# Tuning a nanobody against a Rap1a immunity protein

The surface this binder covers is a patch of helices and adjoining loops, where hydrophobic side chains lie among polar and acidic ones. It belongs to a Rap1a immunity protein domain-containing protein from Thalassospira sp. The binder is a nanobody, with recognition loops CDR1, CDR2 and CDR3.

Target sequence: MKRLLCTILLSLVVLPSANADTGNDLLSMCSDSRDEAQLYCVTYINGIVDGLSIVPNKTFCAPTGVDWRQVRDISIEYINGLPEFRHVLAAILVNSAMTEAFPCQN

Starting nanobody: QVQLQESGGGLVQAGGSLRLSCAVSGITIRNYLNYWYRQAPGKQRELVAIIFVLDYTDYADSAKGRFTISRDNTKNTVYLQMDNLKPEDTAVYYCNARIRGRDYWGQGTQVTVSS

The two are predicted to dock like this:
């Protein structure tokens, strides 16, 4: 007559919502001097750039020799220059930064 | 050189619609951000709408649900469709292109909404 322990555990597990970071979130981590924050900054930006570089209608074409430090700096400078839009998804802002820096030639 | 020319403003009754156009030359608009701003008499210029690369859009609260920014990359033209217009929408509307941290503005087009 024992029973009913498992029901509560399933309802108490709060799954995090799948939230994409904003420009504000990204800038916060990229400006933090801790090693783990800097790793997050670089990895998140690189993930965005890698994902967007394989879409059929990609808008940026980085030349050989552009590395993750340059991509990070381009992204951060762009987002810093748009304080009124830092609430927008970081992926949109990073794509816009990379497109402006390295537009694909037709 | 970058040039922007707005058109489509005018006088309209409250509840009506207008479509603004912004013809852009000197750049391919697909690669850049485009904005619509407005300025009412005696007020600061305020953002209305923005379109990002890949045509992601965002709006000021006063415009959400009534205004739509879009662009036609083959015509190199940015649009603002304005529906359910109200007297408080009366302003000069400006289009913008932001290129490498520099803003380029058109001359503006007057929108007047009568009650």
């Amino acid at each position: 007559m024992k029973r009913l322990l498992c029901t509560i555990l399933l309802s108490l597990v709060v799954l995090p919502s799948a939230n994409a970071d904003t420009g504000n979130d990204l800038l916060s981590m990229c400006s933090d001097s801790r090693d783990e924050a800097q790793l997050y900054c670089v990895t998140y930006i690189n993930g965005i750039v890698d994902g967007l570089s394989i879409v059929p209608n990609k808008t940026f074409c980085a030349p050989t020799g552009v590395d993750w430090r340059q991509v990070r700096d381009i992204s951060i400078e762009y987002i810093n220059g748009l304080p009124e839009f830092r609430h927008v998804l970081a992926a949109i802002l990073v794509n816009s930064a990379m497109t402006e820096a390295f537009p694909c030639q037709n | 050189q970058v040039q922007l020319q707005e058109s489509g403003g005018g006088l309209v009754q409250a509840g009506g619609s207008l479509r603004l156009s912004c013809a852009v030359s000197g750049i391919t608009i697909r690669n850049y951000l485009n904005y619509w701003y407005r300025q009412a008499p005696g007020k600061q210029r305020e953002l209305v709408a923005i379109i990002f690369v890949l045509d992601y859009t965002d709006y000021a609260d006063s415009a959400k649900g009534r205004f739509t920014i879009s662009r036609d990359n083959t015509k190199n033209t940015v649009y603002l469709q304005m529906d359910n217009l109200k007297p408080e929408d009366t302003a000069v509307y400006y289009c913008n292109a932001r290129i490498r941290g520099r803003d380029y503005w058109g001359q503006g087009t007057q929108v007047t909404v009568s009650s």

All structures and outcomes here are model predictions, untested by experiment. Numbering is sequential along each chain, not by an antibody scheme. Each trial makes substitutions in the nanobody and is compared with the current lead, the best design so far.

## R98T

In CDR3, Arg98 forms a salt bridge with the target's Glu84, hydrogen-bonds to its Gly81 backbone and rests against its Leu82. How does R98T look for predicted binding?

Very poor: the model finds no reliable binding arrangement. Threonine presumably lacks the reach and charge to replace arginine, and the starting design remains the current lead.

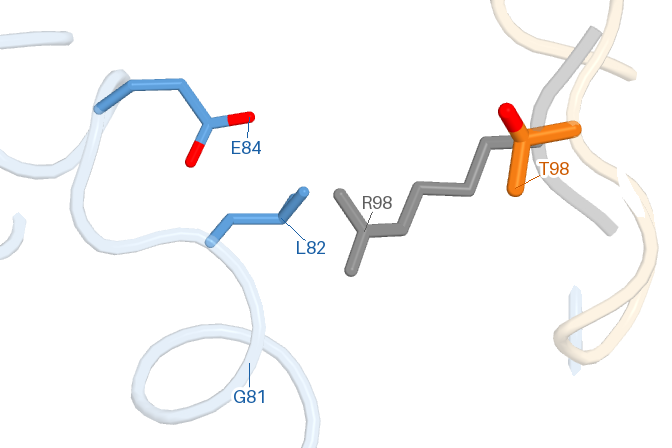
R98T beside target Gly81, Leu82 and Glu84, with the old side chain gray, the new one orange and target residues blue. Dashes in these pictures mark polar contacts in a single prediction; the text follows the consensus of the predictions, so the two can differ.

## I99Y/R100G

Ile99 grazes the target's Glu100, while the binder's Arg100 lies against that glutamate and hydrogen-bonds to it through its own backbone. Say we engineer in I99Y/R100G: is the prediction a gain, a loss or no real change?

A loss. Both new residues make backbone hydrogen bonds to Glu100, but the binder's Tyr32 leaves it. Lost packing may outweigh the added bonding.

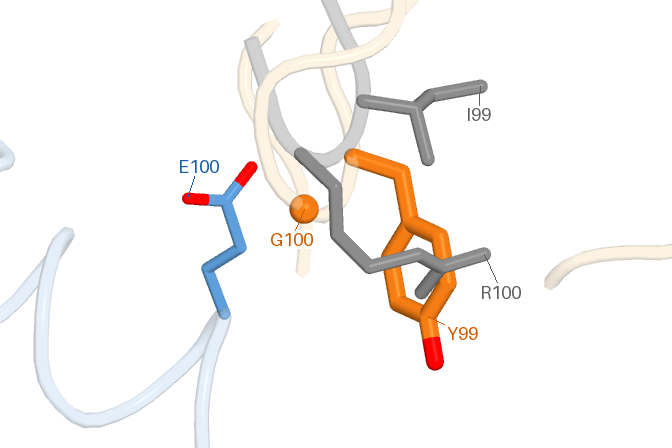
I99Y/R100G near target Glu100.

## N31Q/R98P

Asn31 in CDR1 brushes the target's Thr99, Glu100 and Pro103, and Arg98 bridges to Glu84. Does N31Q/R98P give better predicted affinity than the current lead has?

No, far poorer, with no convincing complex. Losing Arg98 again is a plausible cause, and proline may also distort the loop.

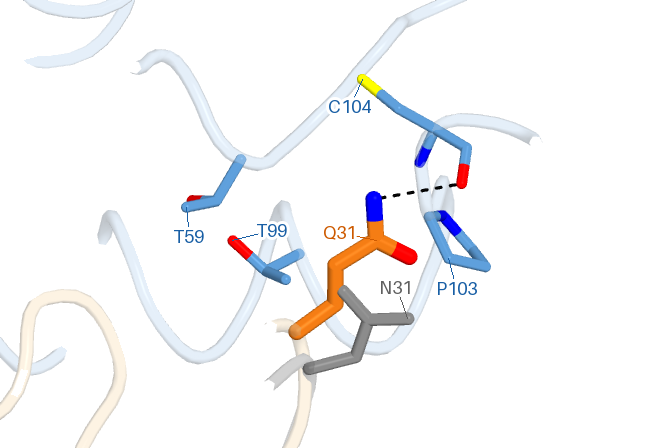
N31Q near target Thr59, Thr99, Pro103 and Cys104.

## R30K/F52M

Arg30 has no steady partner, whereas Phe52 in CDR2 nestles among the target's Phe85, Val88, Ile92 and Leu93. Does R30K/F52M gain or lose predicted affinity?

It loses affinity. Lys30 only skims the target's Asn106, and Met52 misses Leu93. A flexible chain probably fills this hydrophobic patch less well than a ring.

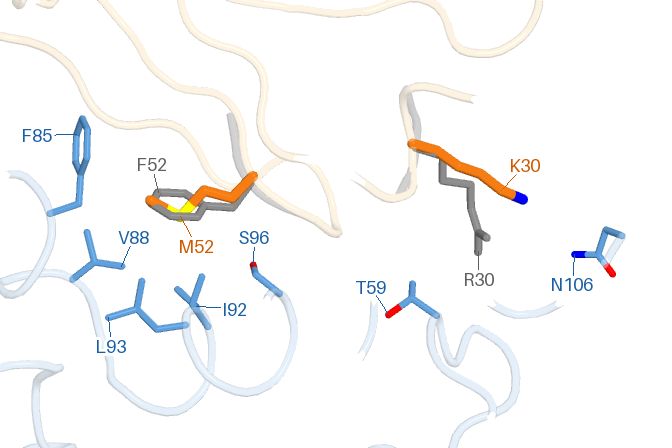
R30K/F52M with target Phe85, Val88, Ile92, Leu93 and Asn106.

## L33V

Leu33 in CDR1 leans on the target's Tyr78 and Leu82. Is L33V likely to hurt the modelled interaction?

No, it should help, and this becomes the current lead. The binder shifts, setting Val33 against the target's Ser96 and Glu100. Its Tyr35 gives up Phe85 to hydrogen-bond with Tyr78 and Glu100, and its Tyr32 moves to Pro103. The shorter side chain seems to permit a better seating.

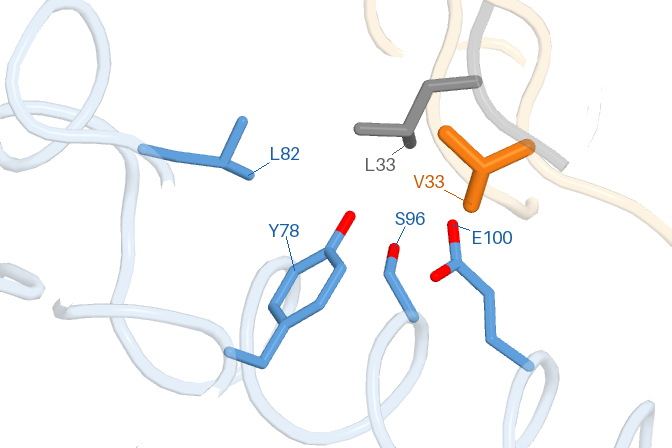
L33V among target Tyr78, Leu82, Ser96 and Glu100.

## Y56F/D58N

In CDR2, Tyr56 covers the target's Ile92, while Asp58 touches Phe85 and Val88 and hydrogen-bonds to His87. Does Y56F/D58N give the target a stronger partner in the model?

No, an equivalent one, so the lead stands. These contacts persist, suggesting that neither the hydroxyl nor the negative charge is essential.

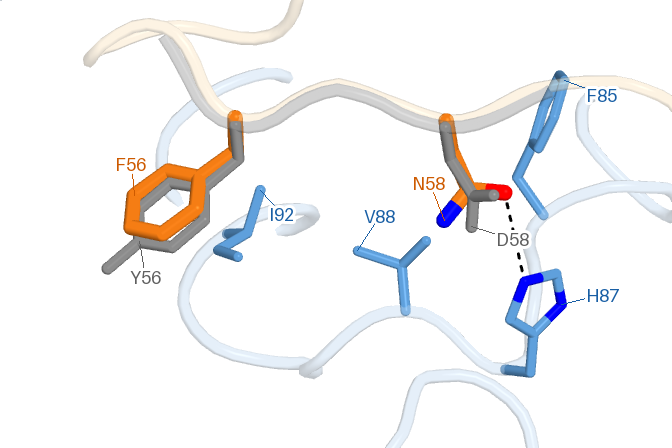
Y56F/D58N beside target Phe85, His87, Val88 and Ile92.

## Y32K/F52G

Tyr32 rests on the target's Pro103, and Phe52 on Val88, Ile92 and Leu93. How does Y32K/F52G look for predicted binding?

Very poor, with no dependable placement of the binder. Glycine would leave the hydrophobic patch uncovered, although the loss of Tyr32 may contribute too.

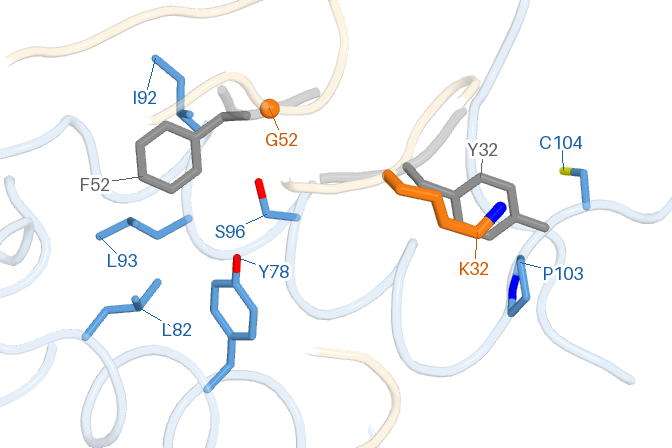
Y32K/F52G with target Ile92, Leu93 and Pro103.

## I99R

Ile99 sits at the edge of the target's Glu100 and Pro103. With I99R, should we expect a gain, a loss or no real change in binding?

A large predicted loss, with no settled complex. The old contacts are too faint to explain it, though placing arginine between the binder's Arg98 and Arg100 may crowd positive charges.

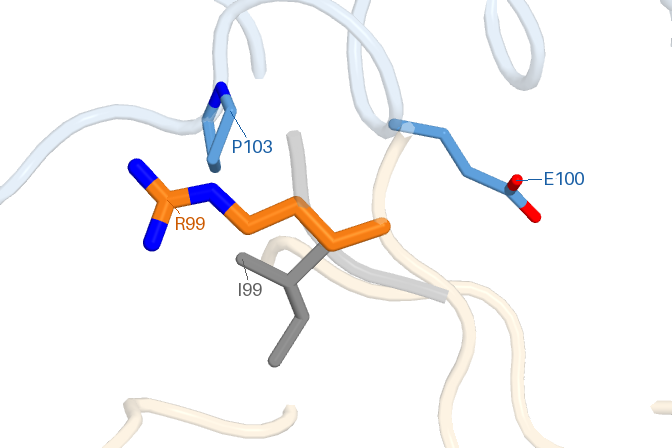
I99R near target Glu100 and Pro103.

## I50Y/V53N

Ile50 touches the target's Phe85, and Val53 lies against Asn95, Ser96 and Thr99. Does I50Y/V53N give better predicted affinity?

No, far poorer. Tyr50 also reaches Val88, and Asn53 hydrogen-bonds to Asn95 and Ser96, but the binder shifts and its Val33 loses Ser96 and Glu100. The new contacts apparently cannot pay for that displacement.

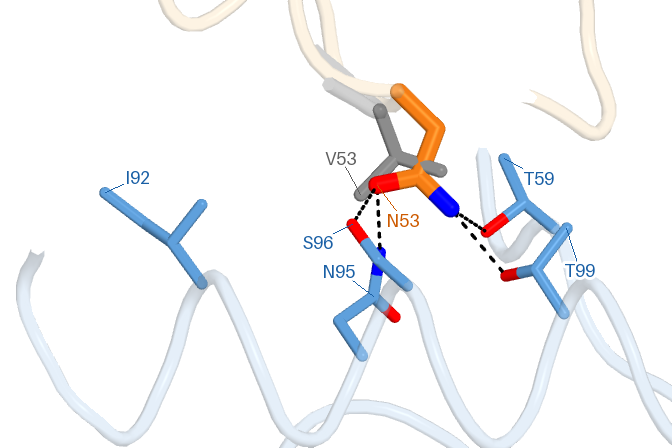
V53N among target Thr59, Ile92, Asn95, Ser96 and Thr99.

## V33Y/Y35W

Val33 fits against the target's Ser96 and Glu100, and Tyr35 hydrogen-bonds to Tyr78 and Glu100. Does V33Y/Y35W gain or lose predicted affinity?

It loses a great deal. Tyr33 lands on Tyr78 and Leu82, and Trp35 on Leu82 and Phe85. Together the larger rings probably prevent the close seating that valine allows.

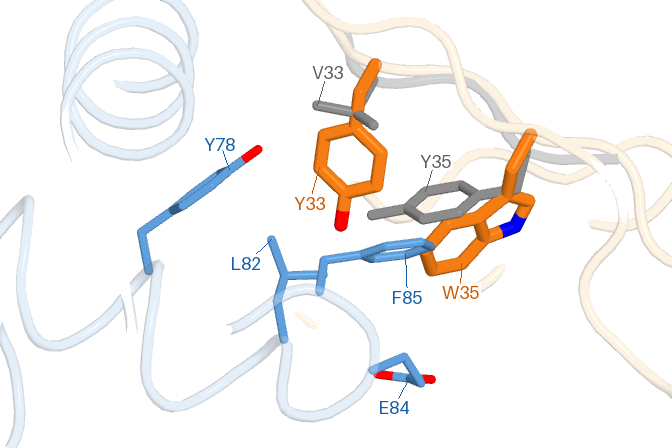
V33Y/Y35W with target Tyr78, Leu82, Glu84 and Phe85, the old binder overlaid on the new pose.

## Y35Q

Besides its hydrogen bonds, Tyr35 presses against the target's Glu100. Is Y35Q likely to hurt the modelled interaction?

Yes, it likely does. Gln35 meets Phe85 instead, and the binder shifts, pulling Val33 off Ser96 and Glu100. A flexible amide seems a poor stand-in for the rigid ring.

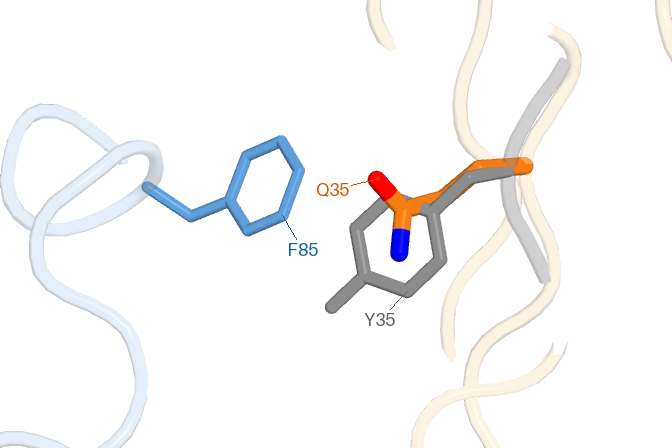
Y35Q beside target Phe85, the old binder overlaid on the new pose.

## Y35F/L54G

Tyr35 bonds to the target's Tyr78 and Glu100, while Leu54 only grazes Asn57 and Asn95. Does Y35F/L54G make a stronger partner in the model?

No, an equivalent one, and it is not kept. Phe35 lies on Phe85 and Gly54 has no steady contact. The binder's Val33 loses its partners, but its Asn31 picks up Thr99 and Pro103. With such compensation, an aromatic ring at 35 may suffice without the hydroxyl.

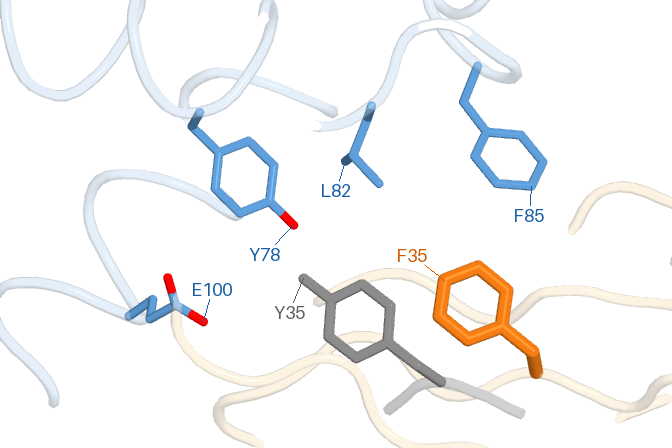
Y35F among target Tyr78, Leu82, Phe85 and Glu100.

## I29N/D58A

Ile29 in CDR1 has no steady contact, and Asp58 meets the target's Phe85, Val88 and His87. How does I29N/D58A look for predicted binding?

Promising: binding improves, and both substitutions enter the current lead. Asn29 hydrogen-bonds to the target's Cys104 backbone, Ala58 keeps only Phe85, and the binder's Leu54 reaches Thr59. The bond to His87 appears dispensable, but either substitution could account for the gain.

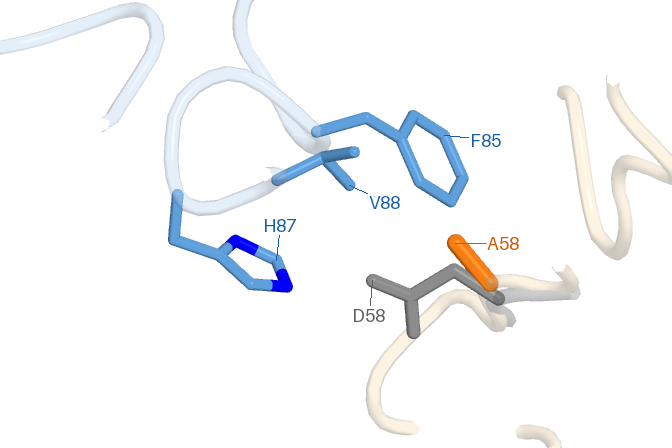
D58A beside target Phe85, His87 and Val88.

## I99R/R100G

Ile99 still only brushes the target's Glu100 and Pro103. The binder's Arg100 touches Pro103 and bonds to Glu100, backbone to backbone. Is the prediction for I99R/R100G a gain, a loss or no real change?

A gain, and the pair joins the current lead. Arg99 lies on Pro103 and hydrogen-bonds to Asn106 and the Cys104 backbone, while Gly100 preserves the backbone bond. Since I99R alone fared badly, glycine may supply room or relieve charge crowding, though the lead has also changed since that trial.

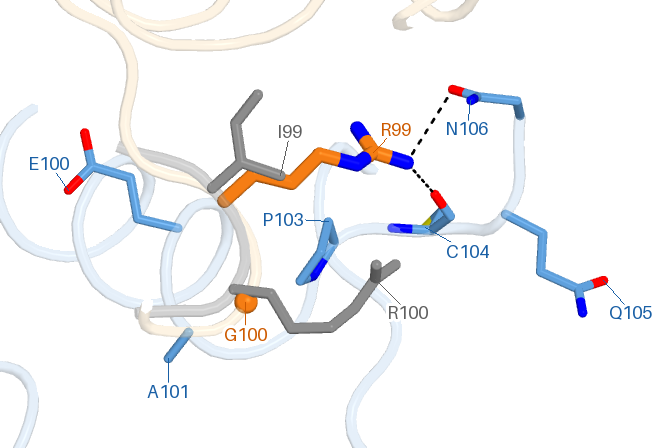
I99R/R100G with target Glu100, Pro103, Cys104 and Asn106.

## V53T/L54T

Val53 sits among the target's Thr59, Asn95, Ser96 and Thr99, and Leu54 also touches Thr59. Does V53T/L54T give better predicted affinity?

No, poorer. Thr53 keeps Thr59 and hydrogen-bonds to Asn95 but loses Ser96 and Thr99, while Thr54 finds no steady partner. Nonpolar packing seems worth more here than the added bond.

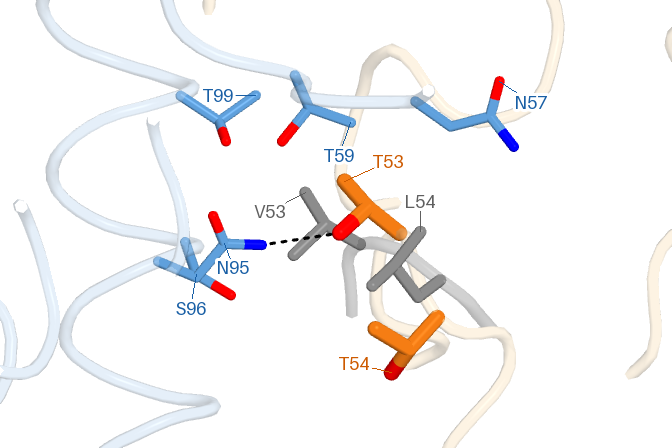
V53T/L54T near target Asn57, Thr59, Asn95, Ser96 and Thr99.

## V53H

Val53 fills the space between the target's Thr59 and the helix bearing Ser96. Does V53H gain or lose predicted affinity?

It loses heavily. His53 hydrogen-bonds to Ser96 and touches Thr99, but the binder's Val33, Leu54 and Arg99 lose contact with Glu100, Thr59 and Cys104, respectively. The ring may be too bulky, prying its neighbors away.

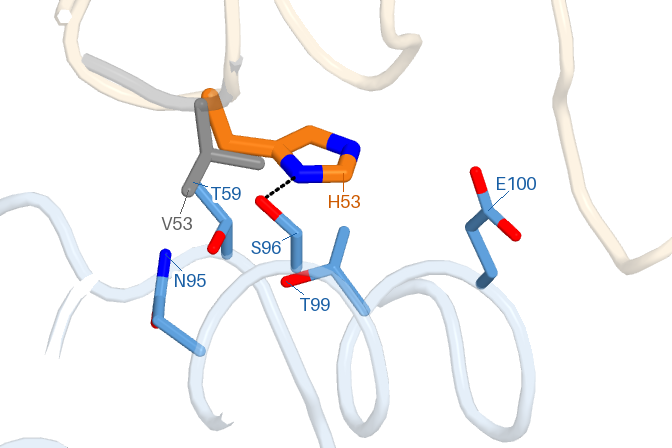
V53H among target Thr59, Asn95, Ser96, Thr99 and Glu100.

## V33I

Val33 rests on the target's Ser96 and Glu100. Is V33I likely to hurt the modelled interaction?

Yes, severely. Ile33 retains only Ser96, and the binder's Asn31 and Leu54 come away from Thr59. Even one extra carbon appears too much for this spot.

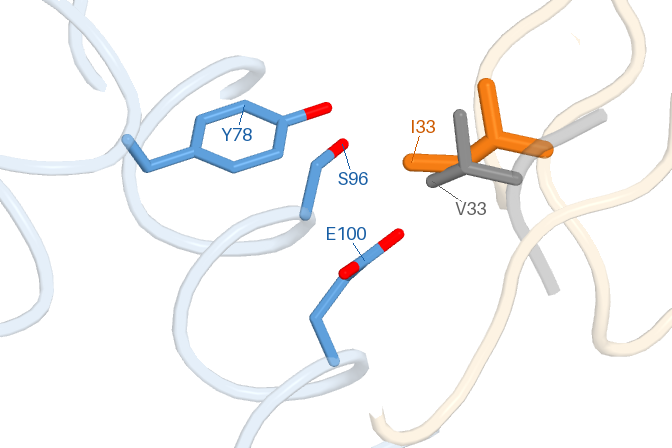
V33I beside target Tyr78, Ser96 and Glu100.

## V33T

Again the starting point is Val33, against the target's Ser96 and Glu100. Does V33T make a stronger partner in the model?

No, an equivalent one, so valine stays. Thr33 hydrogen-bonds to Ser96 in place of the packing. Threonine has nearly valine's shape, which suggests that size matters more here than polarity.

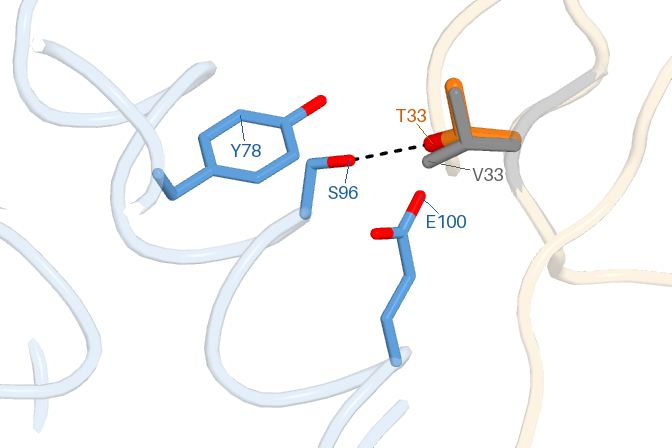
V33T beside target Tyr78, Ser96 and Glu100.

## G26E/Y59K

Gly26 in CDR1 hydrogen-bonds through its backbone to the target's Asn106, and Tyr59 skims Phe85. How does G26E/Y59K look for predicted binding?

Poor: binding deteriorates. Lys59 still skims Phe85, but Glu26 has no steady contact. Glycine's flexibility may be what allows the bond to Asn106.

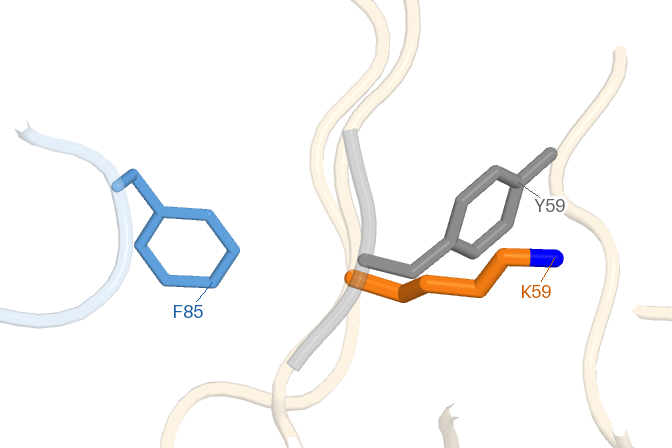
Y59K near target Phe85.

## What this target wants from a binder

The best design carries I29N/L33V/D58A/I99R/R100G. It is predicted to bind far better than the starting nanobody, with a confidently modelled interface.

Final nanobody: QVQLQESGGGLVQAGGSLRLSCAVSGITNRNYVNYWYRQAPGKQRELVAIIFVLDYTAYADSAKGRFTISRDNTKNTVYLQMDNLKPEDTAVYYCNARRGGRDYWGQGTQVTVSS

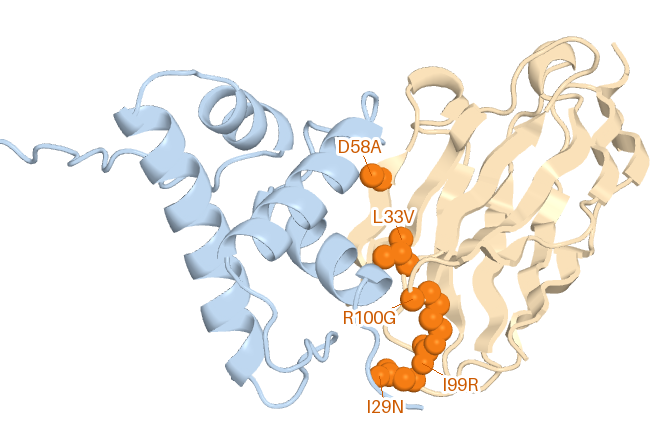
The final complex, with the target pale blue, the binder pale orange and side chains that differ from the start as orange spheres.

The predictions favor hydrophobic cover for the target's Phe85, Val88, Ile92 and Leu93, centered on the binder's Phe52 and supported by Leu47, Ile50, Ala58 and an aromatic ring at 56. Beside the target's Ser96 they favor compact side chains: valine or threonine at binder position 33, and valine at 53. Position 35 suits a ring of tyrosine's size, with tyrosine itself bonding to the target's Tyr78 and Glu100.

Along the target's C-terminal stretch, from Glu100 to Asn106, they favor hydrogen bonds from the backbones of the binder's Gly26, Thr28 and Gly100, and from Arg99 when glycine follows it. Arg98, which ends up against Glu100, is best retained.

The models argue against extra bulk at 33 or 53, removing the ring at 35 or 52, and arginines running from 98 through 100. They also caution against buying a new hydrogen bond at the cost of the packing around it.